User: My target is a VanZ family protein from Neisseria: MLTPTIPRNRWLLFSVLWLTAMLYQLLQESSGGTAPFPHFDKIAHFAIFFAQFWLLSKIWLNERYNIPIRSLVITAVCLAAVTETAQALFTNTRQGDWLDAIADIAGATTALWLAQKVQNAHRNI

The starting minibinder is: PSFKKYIASFLPYIFAEDEKDQSELLEELEEKNEKNNGGDDGKELEEVVFILKIAQFIMEFAFFFQVKFVLQ

A model of the two together, with the target as the first chain:
Amino acid sequence: MLTPTIPRNRWLLFSVLWLTAMLYQLLQESSGGTAPFPHFDKIAHFAIFFAQFWLLSKIWLNERYNIPIRSLVITAVCLAAVTETAQALFTNTRQGDWLDAIADIAGATTALWLAQKVQNAHRNI
Amino acid sequence: PSFKKYIASFLPYIFAEDEKDQSELLEELEEKNEKNNGGDDGKELEEVVFILKIAQFIMEFAFFFQVKFVLQ
């Protein structure tokens, strides 16, 4: 069982604040409920999860530590499942939840991959 | 002041700090690359520049999207 050390820096705070904003947005959708088209939702899911995991990766990158990719991917999958469950509970008709989860995970893994590239470049130079 | 306004005040700050950090990282890498080799390793620096531009674009979109939803 991996238990990565989480450095305590400003990027941890920023990651928590972004997560809070994302969750707040999910709770507000119960009043408005209208998605204009599926492709817009996929873009939004990708971008929001990208930002979440880009900020998370900076927690370790800022300290010049190795980014715990395995733990963060697991976190991304869990977070995607939680957010899709919350959307299902607050919308009356959503059925394409696994496609939204794929966009979430794709955004997160892209962010982690790009962050790892930056980490590797810093080591080589 | 509502919770909504509190969140909205932090989101621009987070984006600004991320952009500033990316600029500082790029400057650091450019300095190290120049010191170490004097030019032939420019490929890796160019890759990092491209990666940071992609990340900044996606972060700008994500920030804009979140601000619109939180403020609306």
């Amino acid at each position: 069982m991996l238990t990565p050390t989480i450095p305590r820096n400003r990027w941890l705070l920023f990651s928590v604040l972004w997560l809070t904003a994302m969750l707040y947005q999910l709770l507000q959708e119960s009043s408005g409920g209208t998605a204009p088209f599926p492709h817009f939702d996929k873009i939004a899911h990708f971008a929001i999860f990208f930002a979440q995991f880009w900020l998370l990766s900076k927690i370790w990158l800022n300290e010049r530590y190795n980014i715990p990719i395995r733990s963060l991917v697991i976190t991304a999958v869990c977070l995607a499942a939680v957010t899709e469950t919350a959307q299902a509970l607050f919308t009356n008709t959503r059925q394409g939840d696994w496609l939204d989860a794929i966009a979430d995970i794709a955004g997160a893994t892209t962010a982690l991959w790009l962050a790892q590239k930056v980490q590797n470049a810093h080591r080589n130079i | 002041p509502s919770f909504k306004k509190y969140i909205a005040s932090f989101l621009p700050y987070i984006f600004a700090e991320d952009e500033k950090d990316q600029s500082e990282l790029l400057e650091e890498l450019e300095e190290k690359n120049e010191k170490n080799n004097g030019g032939d390793d420019g490929k890796e620096l160019e890759e990092v520049v491209f990666i940071l531009k992609i990340a900044q674009f996606i972060m700008e979109f994500a920030f804009f999207f979140q601000v619109k939803f939180v403020l609306q």

How does it sit on the target?

Advisor: It lays two helices across a mostly helical, largely hydrophobic surface. On the binder's first helix, Ile14 rests against target Phe14, Leu17 and Leu55, while Asp18 and Glu28 form salt bridges with target Lys58 and Arg64, respectively. The second helix runs from target Asn124, past Trp54 and Phe50, to Gln25. All structures and outcomes here are computed predictions, not measurements.

User: Does Q66M make the binder stick better?

Advisor: Yes, it is predicted to improve binding. Gln66, on the binder's second helix, touches target Trp18 and Ala21. Methionine keeps both and also reaches target Met22 and Ile48. A flexible, nonpolar side chain probably suits this greasy patch better than an amide does. This mutant becomes the baseline.

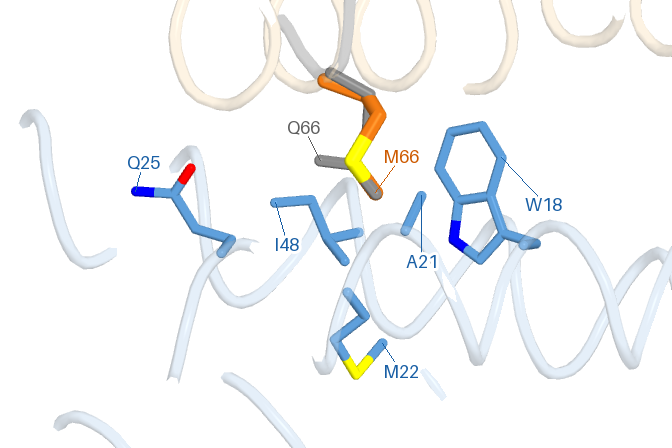
Q66M, with the old side chain gray and the new one orange, among target Trp18, Ala21, Met22, Gln25 and Ile48 in blue. These views use one predicted model apiece and draw its polar contacts as dashes; only those that persist from model to model count as bonds in the text.

User: Should I prioritize Y13F with D18N and L25E?

Advisor: There is no particular reason to, since predicted binding is about the same. All three lie on the first helix. Binder Phe13 meets target Phe14 as the tyrosine does. Binder Asn18 keeps the hydrogen bond to target Trp54 but lacks the charge for a salt bridge with Lys58. Binder Glu25 trades leucine's contact with target Val118 for a hydrogen bond to His122. These effects may be small or may cancel. The baseline stays.

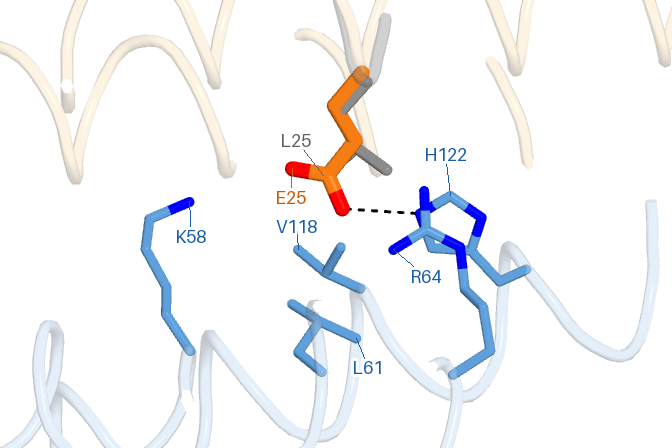
L25E with target Lys58, Leu61, Arg64, Val118 and His122.

User: What's the likely effect of F69S?

Advisor: No real change in binding is expected. Phe69, near the binder's C-terminus, touches target Gln25 and Phe40, and serine retains only Gln25. The contact between the two rings apparently adds little. The baseline keeps Phe69.

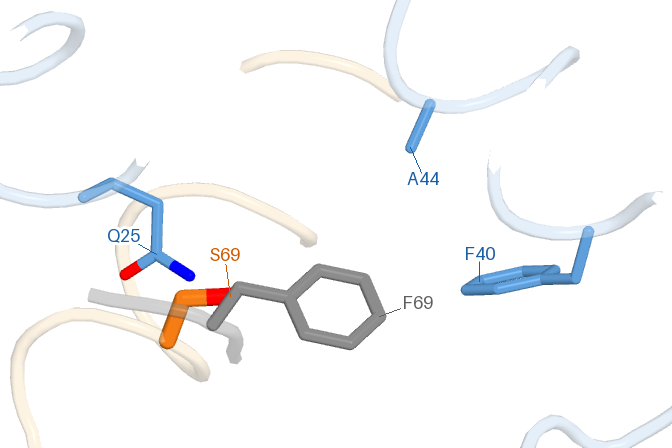
F69S with target Gln25, Phe40 and Ala44.

User: With F10G, does the binder become less sticky?

Advisor: Yes, it is predicted to be less sticky. Phe10, on the binder's first helix, leans on target Leu17, which glycine hardly reaches. Binder Leu25 also loses target Val118. Glycine probably costs both hydrophobic contact and helix stability, and the change is dropped.

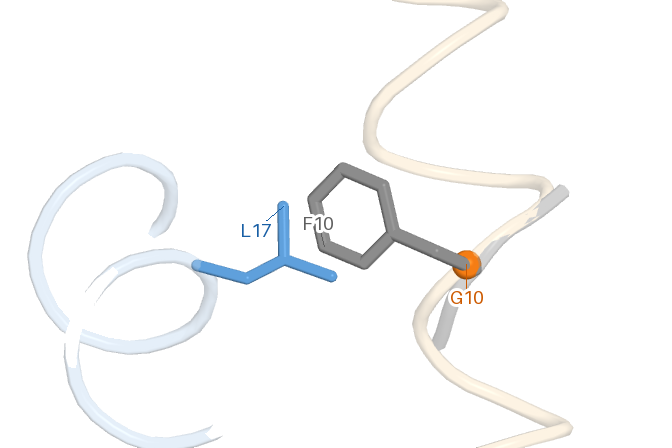
F10G beside target Leu17.

User: Is combining I14K, D18E and M59H likely to hurt the interaction?

Advisor: Yes, it is predicted to hurt. Binder Lys14 loses isoleucine's contact with target Leu17, and binder Glu18, though still acidic, loses the salt bridge to target Lys58. On the second helix, binder His59 keeps target Phe50, Ala51 and Trp54 but gives up Leu55. Polar groups may be unwelcome on this hydrophobic surface, though no single change can be blamed. None is kept.

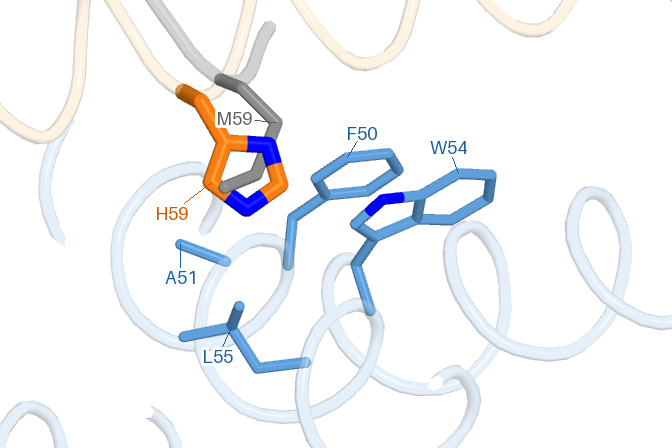
M59H with target Phe50, Ala51, Trp54 and Leu55.

User: Does I14T give a better grip on the target?

Advisor: No, modelled binding gets worse. Binder Ile14 spans target Phe14, Leu17 and Leu55, whereas threonine misses Leu17, and other contacts along the first helix fall away. Threonine branches like isoleucine but is smaller and more polar, which suggests that the site needs nonpolar bulk. Ile14 stays.

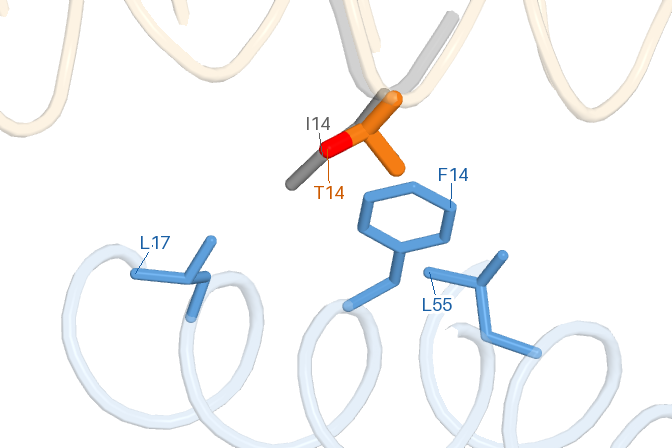
I14T with target Phe14, Leu17 and Leu55.

User: Should I prioritize a mutant carrying D18N, L52R and F69Y?

Advisor: No, deprioritize it, because predicted binding falls. Leu52, on the binder's second helix, lies against target Trp54. Arginine instead reaches target Val118 and His122 and brings a positive charge near Lys58. Meanwhile, binder Asn18 offers that lysine a hydrogen bond in place of a salt bridge. Binder Tyr69 keeps phenylalanine's partners. Charge repulsion is a plausible cause, but it is not isolated here. The baseline stands.

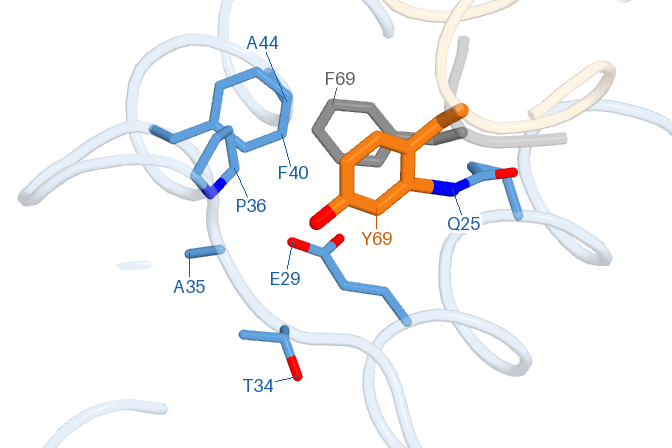
F69Y with nearby target residues, including Gln25, Phe40 and Ala44.

User: What's the likely effect of F65H, F69S and V70I together?

Advisor: The prediction is a gain in binding. All three sit toward the end of the second helix. Binder His65 keeps target Phe40 and Ala44 while releasing Ile43 and Ala47, and binder Ser69 keeps only target Gln25. Binder Ile70 touches target Ala21 and Tyr24, where valine touches Tyr24 and Gln25. Nearby, binder Phe61 picks up target Phe40.

This end of the helix may settle into a better fit. F69S alone is neutral, which points toward the other two changes or the combination, but the credit cannot be divided. All three join Q66M in the baseline.

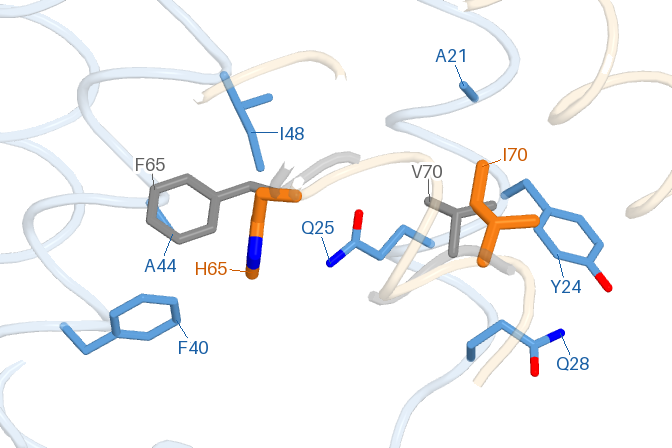
F65H and V70I with target residues including Ala21, Tyr24, Gln25, Phe40 and Ala44.

User: Does Q22S make the binder less sticky?

Advisor: No, it is predicted to become stickier. At this first-helix position, glutamine and serine both only graze target Lys58, and elsewhere binder Glu44 loses some contact with target Asn124. The contacts do not explain the gain. Q22S is carried into the baseline.

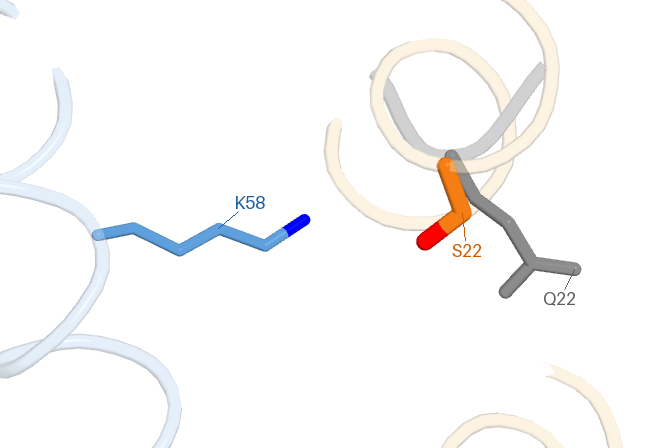
Q22S near target Lys58.

User: Are D18N, L29F and F61I together likely to hurt?

Advisor: Yes, they are predicted to hurt badly. Binder Asn18 loses both the salt bridge and the backbone hydrogen bond with target Lys58. Binder Phe29 adds target Ala121 to leucine's contacts, but its neighbors Glu28 and Lys32 lose their hydrogen bonds to target His122. On the second helix, binder Ile61 holds target Ala47 but lacks the ring's reach to Phe40 and Ile43. Losses at several sites may add up, and the baseline is unchanged.

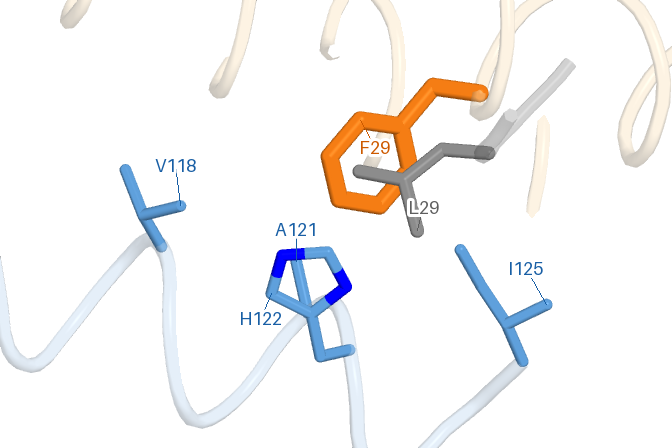
L29F with target Val118, Ala121, His122 and Ile125.

User: Does E28Y make the binder stick better?

Advisor: No, computed binding is far worse. Glu28, on the binder's first helix, makes a salt bridge with target Arg64 and a hydrogen bond to His122. Tyrosine gives up both, lying against target Asn124 and Ile125 and hydrogen bonding to the Asn124 backbone. The whole binder shifts: new salt bridges form, but its N-terminal end loses contacts with target Ala21 and Tyr24. The glutamate probably helps hold the helix in register, and it stays.

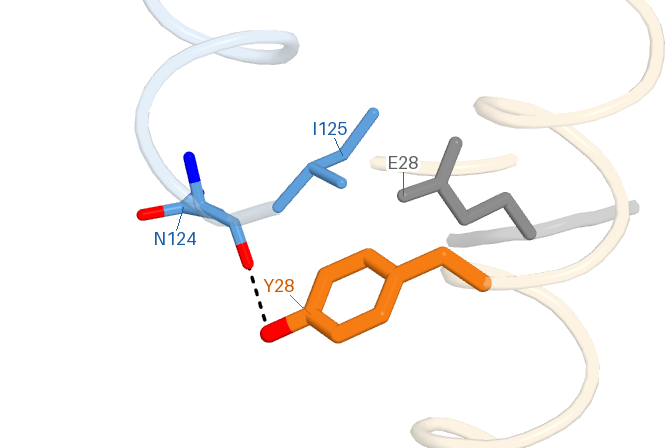
E28Y with target Asn124 and Ile125, the old binder laid onto the new pose.

User: Should I prioritize Y13F with I14T and D18N?

Advisor: No, predicted binding falls steeply. Binder Phe13 still meets target Phe14, but binder Thr14 misses target Leu17, and binder Asn18 loses its links to target Lys58. I14T is a reasonable suspect because it hurts alone on an earlier baseline, although this mutant cannot separate the three. None is adopted.

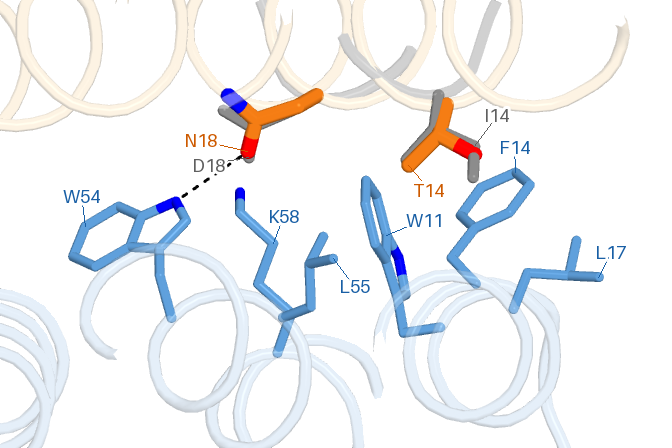
D18N and I14T with target Trp11, Phe14, Leu17, Trp54, Leu55 and Lys58.

User: What's the likely effect of Y13F alone?

Advisor: Likely no real change in modelled binding. Either ring at binder position 13 rests against target Phe14, so the tyrosine hydroxyl appears dispensable. The baseline keeps Tyr13.

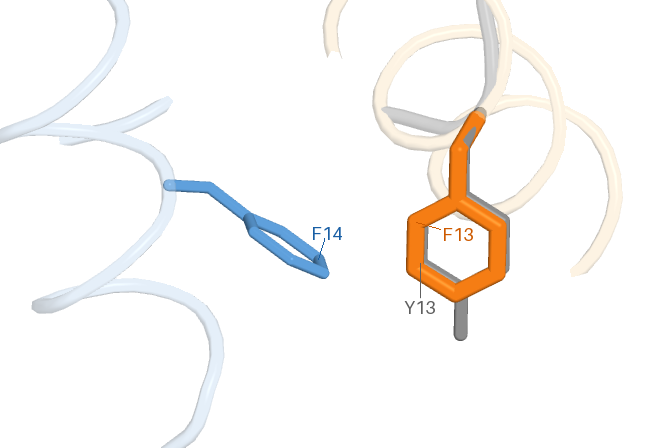
Y13F beside target Phe14.

User: With I51L, is the binder less sticky?

Advisor: Yes, it is expected to be less sticky. Ile51, on the binder's second helix, sits against target Leu114 and Lys117, while leucine meets Trp113 and Leu114. On the other helix, binder Glu28, Leu29 and Lys32 all lose contacts with target His122. The two side chains are isomers, so the position of the branch probably matters to the fit. Ile51 stays.

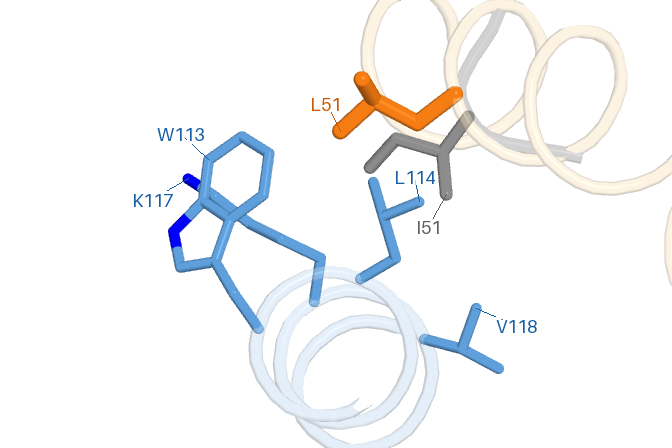
I51L with target Trp113, Leu114, Lys117 and Val118.

User: Is I14T alone likely to hurt on the current baseline?

Advisor: Yes, and the predicted loss is large. Threonine again fails to reach target Leu17, and binder Phe3, Ile7 and Tyr13 lose target Tyr24, Ala21 and Phe14, respectively. Binder Ile14 seems to seat this stretch of helix, and its replacement could be enough to explain the steep fall with Y13F and D18N. The change is not kept.

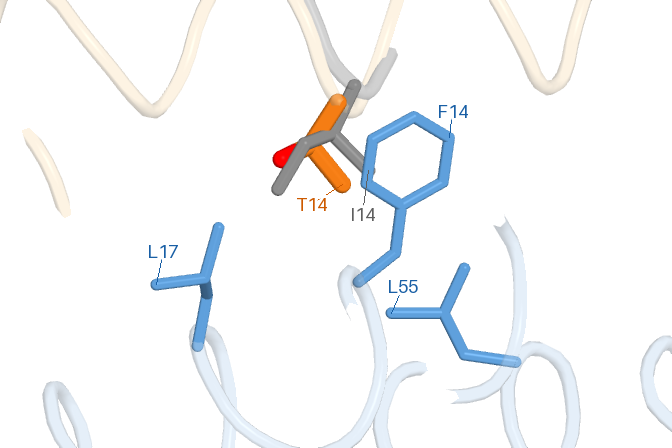
I14T among target Phe14, Leu17 and Leu55.

User: Does D18M make the binder stick better?

Advisor: No, predicted binding is worse. Methionine touches target Trp11 and Trp54, but it loses aspartate's hydrogen bond to Trp54 and its links to Lys58. Asparagine, which is tolerated in one combination, keeps the Trp54 hydrogen bond there, so polar bonding may matter beyond charge alone. Binder Asp18 stays.

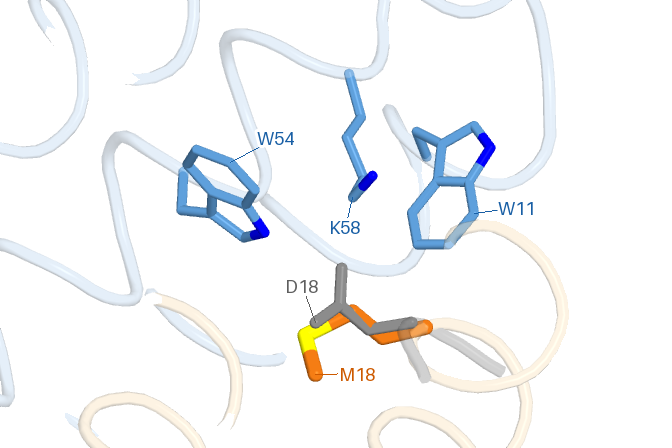
D18M with target Trp11, Trp54 and Lys58.

User: Which design is best overall?

Advisor: The baseline carrying Q22S, F65H, Q66M, F69S and V70I is predicted to bind far better than the start, with a confidently modelled interface. Its sequence is: PSFKKYIASFLPYIFAEDEKDSSELLEELEEKNEKNNGGDDGKELEEVVFILKIAQFIMEFAFFHMVKSILQ

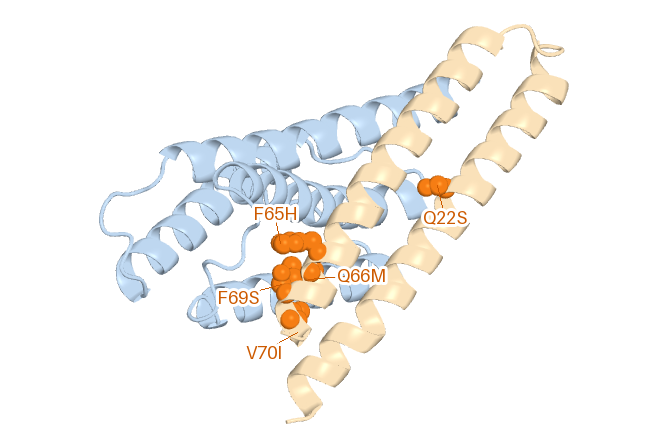
The final complex, with the target pale blue, the binder pale orange and the side chains that differ from the start as orange spheres.

User: What does this target want from a binder?

Advisor: The predictions favor well-fitted nonpolar side chains on its hydrophobic face: binder Ile14 against target Phe14, Leu17 and Leu55, binder Ile51 against target Leu114 and Lys117, and binder Met66 reaching target Met22 and Ile48. Alongside these, they favor acidic groups that also accept hydrogen bonds, with binder Asp18 at target Trp54 and Lys58, and binder Glu28 at target Arg64 and His122.

On the binder, they also favor Ser22, for unclear reasons, and His65, Ser69 and Ile70 as a set. Position 13 accepts either tyrosine or phenylalanine, and position 69 needs no ring. Keeping Leu29, Leu52, Met59 and Phe61 looks prudent, though that evidence comes only from combined changes. The predictions argue against glycine at 10, a polar residue at 14, methionine at 18, tyrosine at 28, leucine at 51 and, more tentatively, a positive charge beside target Lys58.